# Designing a nanobody against a GntR family regulator

The target was a GntR family transcriptional regulator from Gammaproteobacteria, possibly a single domain of it.

Target sequence: MTNLTITQIEEKLCAIIADVKRIASNDVSLNANDDFINKYHLTSMDAVSLSVRISEDFGFGFGQEAEDIDGLASFGSLTQLIQKRVA

Starting nanobody, numbered sequentially along the chain: EVQLVESGGGLVQAGGSLRLSCVASGINIETRILAWYRQPPGNERDWVATILLVLIAYADSVKGRFTVSRDNAKNTLYLQMNSLEPEDTATYYCWDKKTDIWGQGTLVTVSS

In silico complex, binder last:
């Protein structure tokens, strides 16, 4: 397993969000404090897709722990959670 | 102003069931991180469950017995409690993570 930088995690997450919402990656712009669920209007189906994509792309189970759900509060909290899990 | 109002508590026999409600105003619960907590008499507040969209996590002590659900049209969060035990006796609270606002709580008493 390679060590991912915060920037690499952020890039992967933006690509995942773009894929889930079926928009271009260049159209996804997120800062640490952004509530991306509300900014990009993610639905329950999108949240399931996001959970699956995070699990696959980062190699750990995501979406069933309270910590996972809390991590979805913002782009920054999700990035930090992923960094913790892949470290 | 954000308000959360719990209801549905009461006295129930062990093995019984109750359904708690949390009616929200001032927020749309559809995309909020919401949680149920409980405070047993004379003890600290304990986490019960967290929900965002269809993602739900439960405390180990309630898994398989409690179910969280949401009615977006009524802006209401529910806690269905089955197979209740005396240890489930507590004041139950709902909580909105973004605003850090708590409801007033609803008392559940489970008699043996």
């Amino acid at each position: 397993m390679t060590n991912l930088t915060i920037t690499q995690i952020e890039e992967k997450l933006c690509a995942i969000i773009a894929d889930v919402k079926r928009i271009a990656s260049n159209d996804v712009s997120l800062n640490a404090n952004d509530d991306f669920i509300n900014k990009y209007h993610l639905t329950s189906m999108d949240a399931v897709s996001l959970s699956v994509r995070i699990s696959e792309d980062f190699g750990f189970g995501f979406g069933q722990e309270a910590e996972d759900i809390d991590g979805l509060a913002s782009f920054g909290s999700l990035t930090q959670l992923i960094q913790k899990r892949v470290a | 102003e954000v308000q959360l109002v719990e209801s549905g508590g009461g006295l129930v026999q062990a093995g019984g069931s109750l359904r708690l409600s949390c009616v929200a105003s001032g927020i749309n619960i559809e995309t909020r991180i919401l949680a149920w907590y409980r405070q047993p008499p004379g003890n600290e507040r304990d986490w019960v469950a967290t929900i965002l969209l269809v993602l739900i996590a439960y405390a180990d002590s309630v898994k398989g017995r409690f179910t969280v659900s949401r009615d977006n049209a009524k802006n209401t969060l529910y806690l269905q409690m089955n197979s209740l035990e005396p240890e489930d006796t507590a004041t139950y609270y709902c909580w909105d993570k973004k605003t850090d606002i708590w409801g007033q709580g609803t008392l559940v008493t489970v008699s043996s």

All structures and outcomes here are computed predictions, and none was tested by experiment.

## Candidate 1

The starting nanobody, the initial baseline, received V to L at position 54 and L to Y at position 55 in CDR2, with K to L at position 97 in CDR3. The calculation strongly disfavored the result. The original side chains had rested against target S44, A47, I69, D70 and A73, but the candidate could not be placed reliably, so its contacts were unknown.

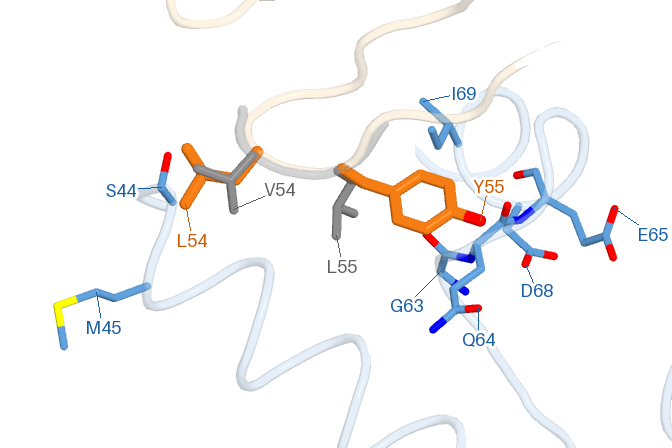
L55Y and V54L are laid onto the baseline pose near target S44, G63 and I69, with old side chains gray, new ones orange and target residues blue. Throughout, dashed lines are the polar contacts of just the one model drawn; the text counts only contacts that most of the models share.

## Candidate 2

In CDR1, T to I at position 31 and I to G at position 33 accompanied L to I at position 52. This combination was heavily disfavored. Binder T31 had hydrogen-bonded to target N38, while binder I33 and L52 covered target I69, D70, A73 and L72. No dependable pose emerged, perhaps partly because glycine offers no side chain to cover that patch.

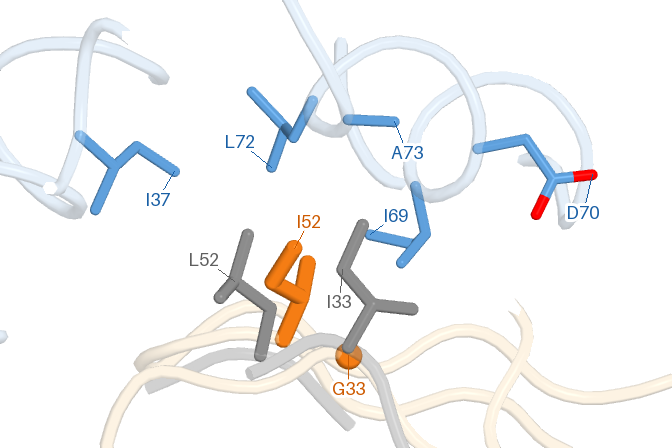
L52I and I33G are shown with target I69, D70, L72 and A73.

## Candidate 3

The calculation favored L to M at position 53 together with L to W at position 55, and both entered the baseline. Binder L55 had reached target A47 and I69. Tryptophan kept these, added L50, F62, G63 and L72, and hydrogen-bonded to target S51. Binder M53 exchanged target S44 for I37.

The broad indole ring probably filled a largely nonpolar site that leucine had left partly empty, although the mutations were not tested separately. The gain came despite a lost salt bridge between binder K98 and target D35.

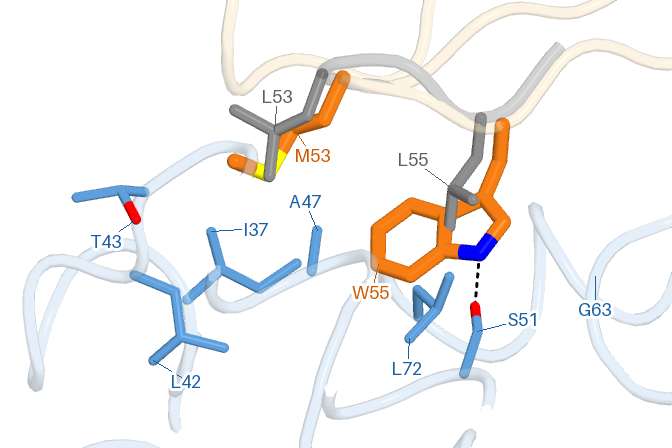
L55W and L53M are shown with target I37, A47, S51 and L72.

## Candidate 4

I to Y at position 33, I to L at position 56 and K to D at position 98 were strongly disfavored together. Binder Y33 hydrogen-bonded to target D70 but lost A73, and position 56 remained marginal. Binder D98 put a negative charge near target D35, where repulsion may have added to the cost.

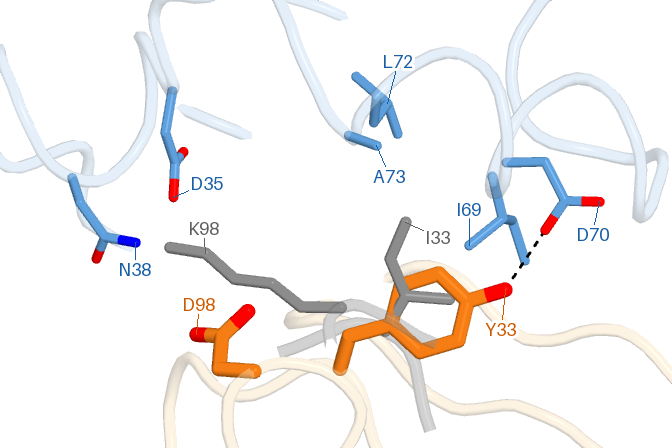
I33Y and K98D are shown with target D35, I69, D70 and A73.

## Candidate 5

CDR2 received I to L at position 51, L to Q at position 52 and A to L at position 57. The calculation went firmly against them and gave no trustworthy pose. Binder I51 had only grazed the target, but L52 had lain against target I69 and L72, nonpolar partners ill suited to glutamine. Leucine may also have crowded the space binder A57 occupied beside target E65 and A66.

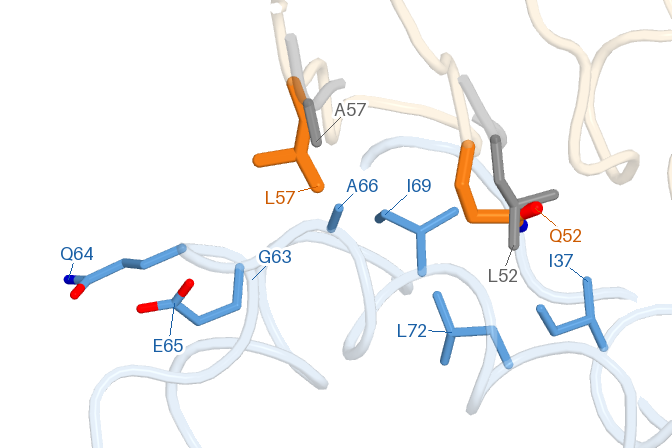
A57L and L52Q are shown with target E65, A66, I69 and L72.

## Candidate 6

T to L at position 50, L to F at position 52 and V to T at position 54 were disfavored by a wide margin. The replaced residues had contacted target I69, L72, S44, A47 and V48. Extra bulk or the new hydroxyl could have disturbed this mostly nonpolar fit, but without a credible pose the cause stayed open.

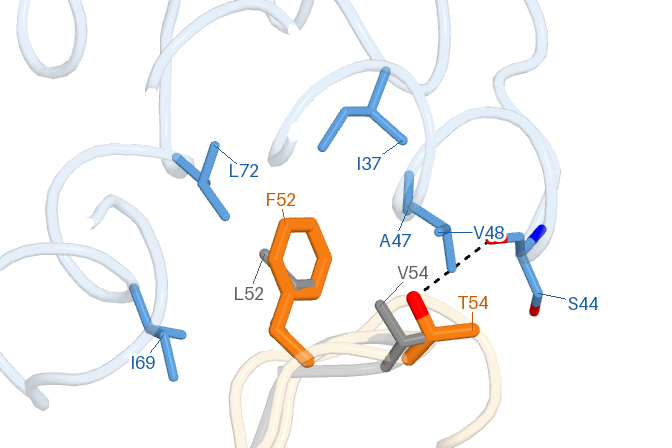
V54T and L52F are shown with target A47, V48, I69 and L72.

## Candidate 7

N to D at position 28, T to Q at position 50 and V to I at position 54 were favored, and all were carried forward. Binder T50 had simply lain against target I69. The longer glutamine kept that contact and hydrogen-bonded to target D70 and the backbone of A66, while binder K97 gained a salt bridge to D70.

Binder I54 kept valine's partners, target S44, A47 and V48, and position 28 had no persistent contact. The new polar links were therefore the likeliest explanation.

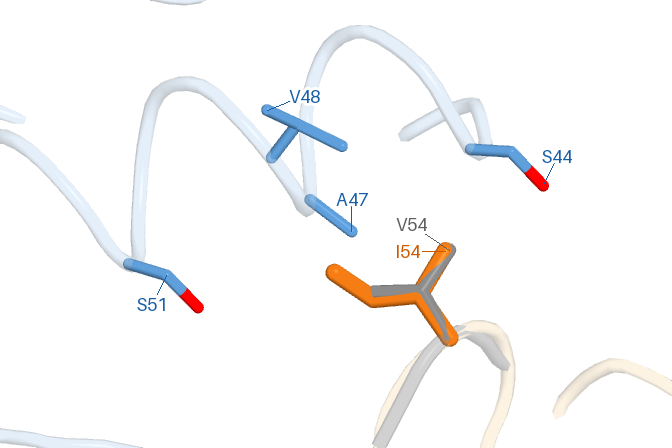
V54I is shown with target S44, A47, V48 and S51.

## Candidate 8

Combining M to F at position 53 with W to L at position 55 produced a strongly disfavored candidate. Binder F53 added target S44, but L55 retained only G63 and I69 and could not hydrogen-bond to target S51. The smaller side chain probably left much of the tryptophan site empty.

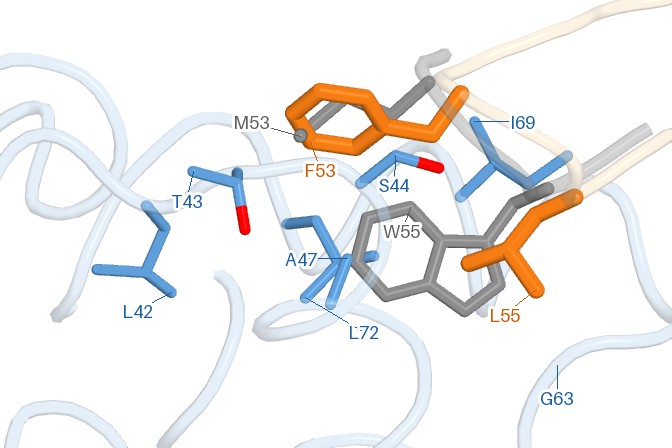
W55L and M53F are shown with target S44, A47, G63 and I69.

## Candidate 9

The calculation heavily disfavored Q to T at position 50, M to F at position 53 and I to V at position 54. Binder T50 lost glutamine's hydrogen bonds, V54 merely brushed target V48, and F53 again added target S44. Binder W55, though unchanged, lost target L50, F62 and its hydrogen bond to S51, suggesting that its fit depended on its neighbors.

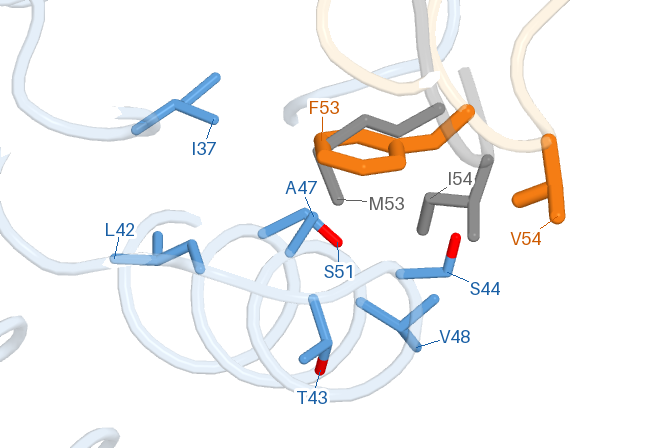
M53F and I54V are shown with target T43, S44, A47 and V48.

## Candidate 10

T to I at position 31, I to K at position 56 and A to N at position 57 formed a sharply disfavored set. Binder I31 replaced the hydrogen bond to target N38 with close contact to I37 and N38. Binder K56 stayed peripheral, and N57 exchanged target E65 for I69. Binder W47 lost target A66 and W55 lost L50 and G63, so the larger residue at 57 may have shifted the interface.

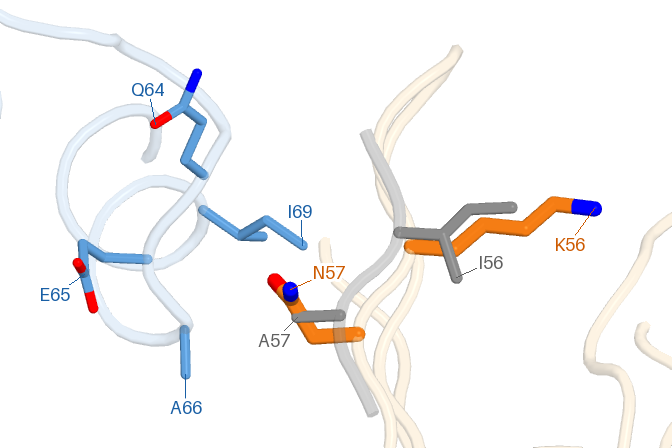
A57N and I56K are shown with target Q64, E65, A66 and I69.

## Candidate 11

With I to P at position 33, L to F at position 52 and A to S at position 57, the nanobody was strongly disfavored. Binder P33 gave up target I69 and A73, and S57 lost E65. Binder F52 reached beyond target L72 to I37 and I69, but this evidently did not compensate. The hydrogen bond from binder Q50 to target D70 also disappeared.

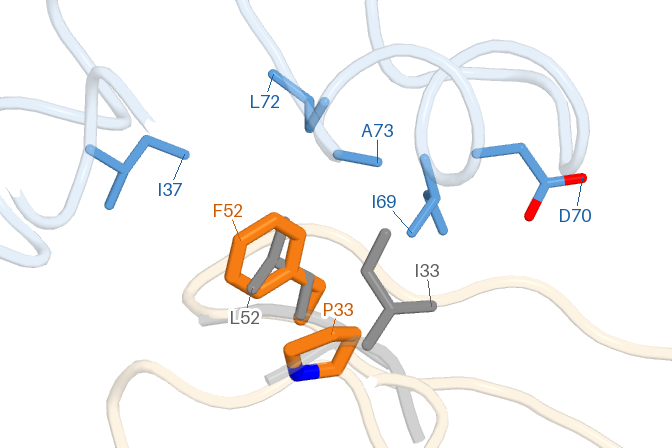
L52F and I33P are shown with target I37, I69, L72 and A73.

## Candidate 12

I to L at position 51, W to S at position 55 and K to L at position 97 were heavily disfavored, and the pose was unresolved. Serine could hardly replace the ring's broad nonpolar surface, and leucine could not form lysine's salt bridge to target D70. Either loss might have mattered.

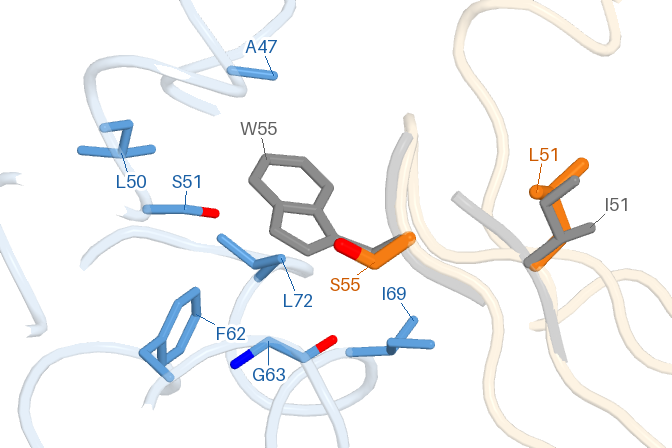
W55S and I51L are laid onto the baseline pose near target L50, S51, F62 and I69.

## Candidate 13

Q to T at position 50, I to V at position 54 and W to F at position 55 left the candidate far less favored than the baseline. Binder F55 retained much of the site but missed target L50 and F62, and lacked the ring NH to bond with S51. Binder V54 made only glancing contact, and both the Q50 hydrogen bonds and the K97 salt bridge vanished.

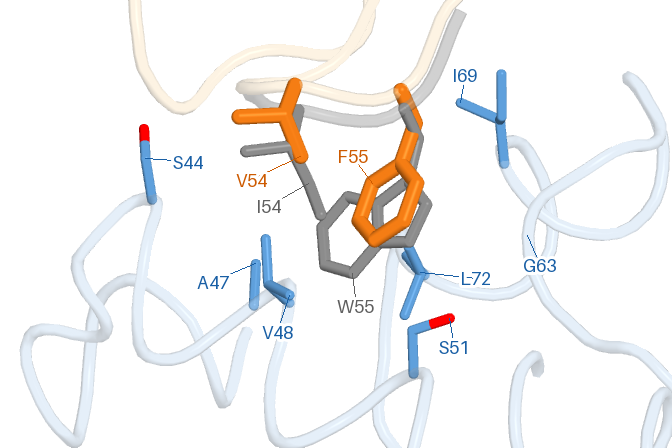
W55F and I54V are shown with target A47, V48, S51 and L72.

## Candidate 14

The calculation strongly disfavored I to T at position 33, L to V at position 52 and K to L at position 97. It found no convincing pose. The shorter side chains may have fallen short of target I69, A73 and L72, while the positive charge facing target D70 was removed.

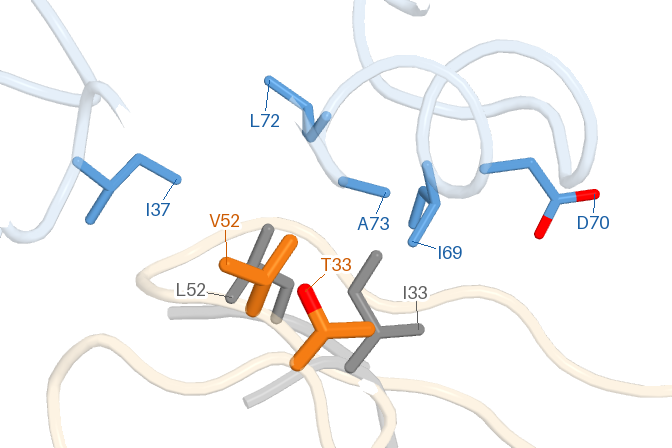
L52V and I33T are shown with target I69, D70, L72 and A73.

## Candidate 15

I to S at position 33, I to L at position 51 and W to L at position 55 were also heavily disfavored, with no reliable placement. Binder I33 and W55 had both covered target I69, and shrinking them plausibly exposed it. Binder L51 had appeared only alongside other disruptive-looking mutations, so its own effect was unknown.

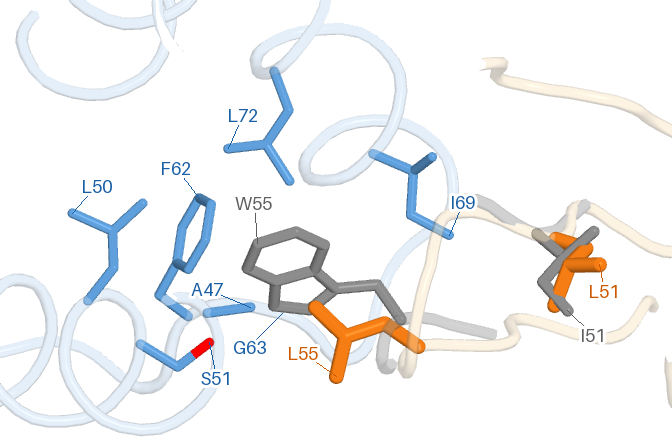
W55L and I51L are laid onto the baseline pose near target A47, S51 and I69.

## Candidate 16

Q to T at position 50 and W to L at position 55 restored the starting residues there, and the calculation strongly disfavored the pair. Each now contacted only target I69, and the hydrogen bonds to target A66, D70 and S51 were gone. Binder M53 and I54 were apparently not enough to sustain the earlier gains.

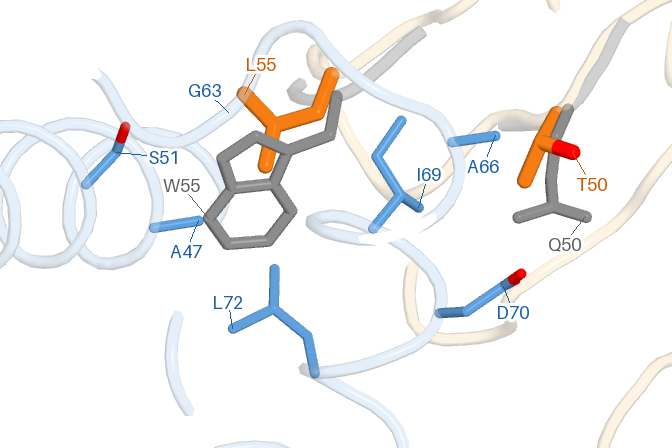
W55L and Q50T are shown with target S51, A66, I69 and D70.

## Candidate 17

I to A at position 29, T to F at position 31 and D to G at position 100 were favored by the calculation and joined the baseline. Binder F31 traded the hydrogen bond to target N38 for nonpolar contact with I37. Binder I33 regained target D70 and Q50 drew closer to A66, although W55 lost F62.

Positions 29 and 100 had no lasting target contact, making the phenylalanine a plausible contributor. However, isoleucine at 31 had also reached I37 in disfavored candidate 10, so that contact alone guaranteed nothing.

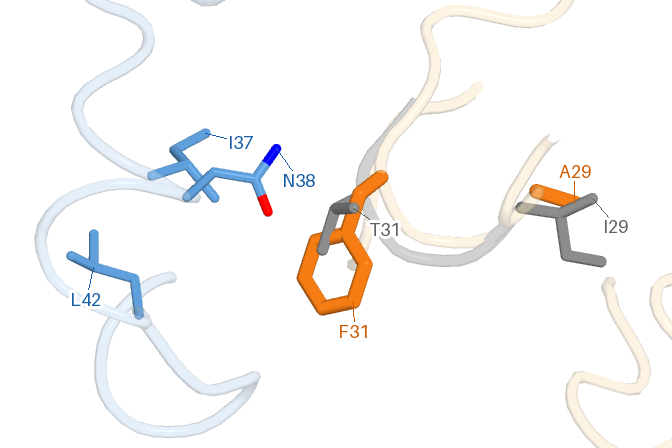
T31F and I29A are shown with target I37, N38 and L42.

## Candidate 18

I to Y at position 33 with A to I at position 57 was disfavored by a large margin, and no pose was dependable. The old residues had fitted against target I69, D70 and A73, and against E65 and A66, respectively. The bulkier replacements may not have had room.

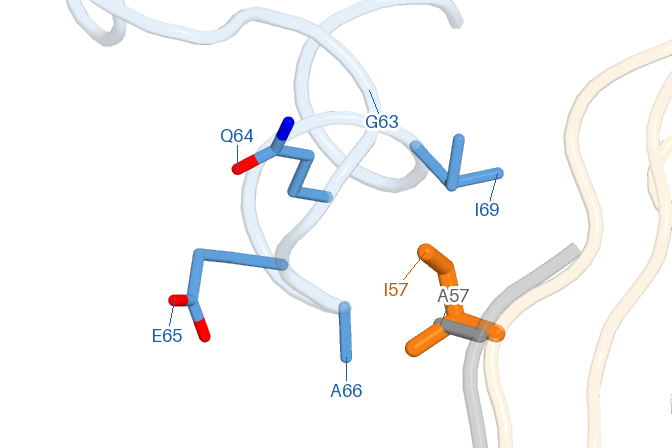
A57I is shown with target Q64, E65, A66 and I69.

## Candidate 19

The calculation strongly disfavored Q to T at position 50, W to F at position 55 and I to T at position 56. Binder T50 and F55 lost the hydrogen bonds of their predecessors, and F55 also missed target I37 and L50. Position 56 stayed marginal, but the salt bridge from binder K97 to target D70 broke. As in candidate 13, an aromatic ring without these polar links seemed insufficient.

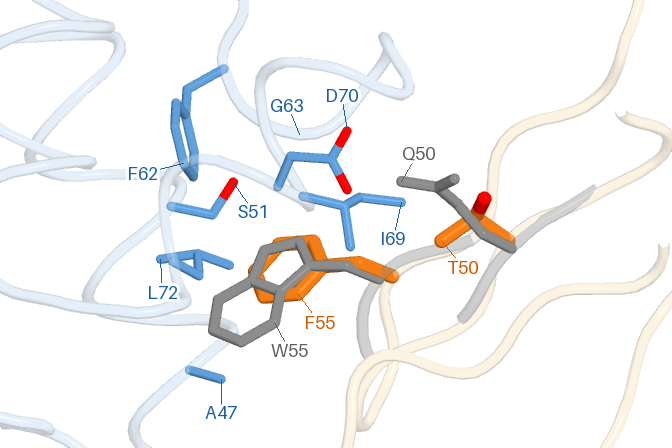
W55F and Q50T are shown with target S51, G63, I69 and D70.

## The resulting design

Candidate 17 was the best overall, combining its own mutations with those of candidates 3 and 7. The calculation favored it greatly over the starting nanobody and predicted its interface with confidence.

Final sequence: EVQLVESGGGLVQAGGSLRLSCVASGIDAEFRILAWYRQPPGNERDWVAQILMIWIAYADSVKGRFTVSRDNAKNTLYLQMNSLEPEDTATYYCWDKKTGIWGQGTLVTVSS

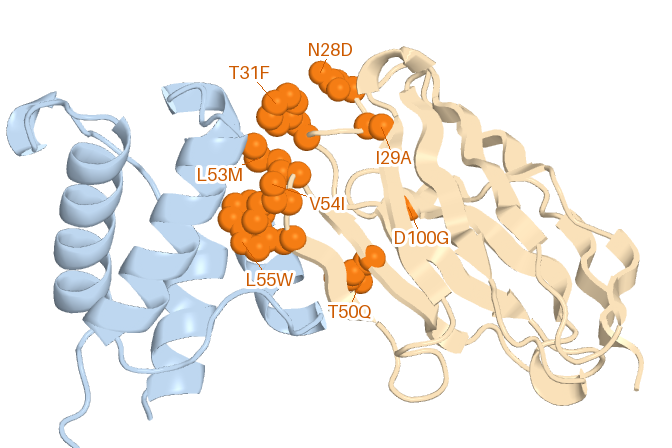
The whole complex is shown with the target pale blue, the binder pale orange and side chains that differ from the start as orange spheres.

## What the predictions favored for this target

CDR2 carried most of the modelled interface. The predictions favored tryptophan at binder position 55, covering target A47, L50, I69 and L72 while hydrogen-bonding to S51. They also favored glutamine at binder position 50, reaching target D70 and the A66 backbone, with lysine at 97 pairing with D70.

Around these, the preferred binder residues were nonpolar: F31 and M53 against target I37, I33 against I69 and A73, L52 against L72, and I54 against S44 and A47. A small alanine at 57 suited target E65 and A66, beside the binder's framework W47.

Candidates were disfavored when they replaced binder I33, L52, A57 or K97, shrank Q50 or W55, or placed an acid near target D35. Because mutations always came in groups, these preferences remain inferences about individual positions.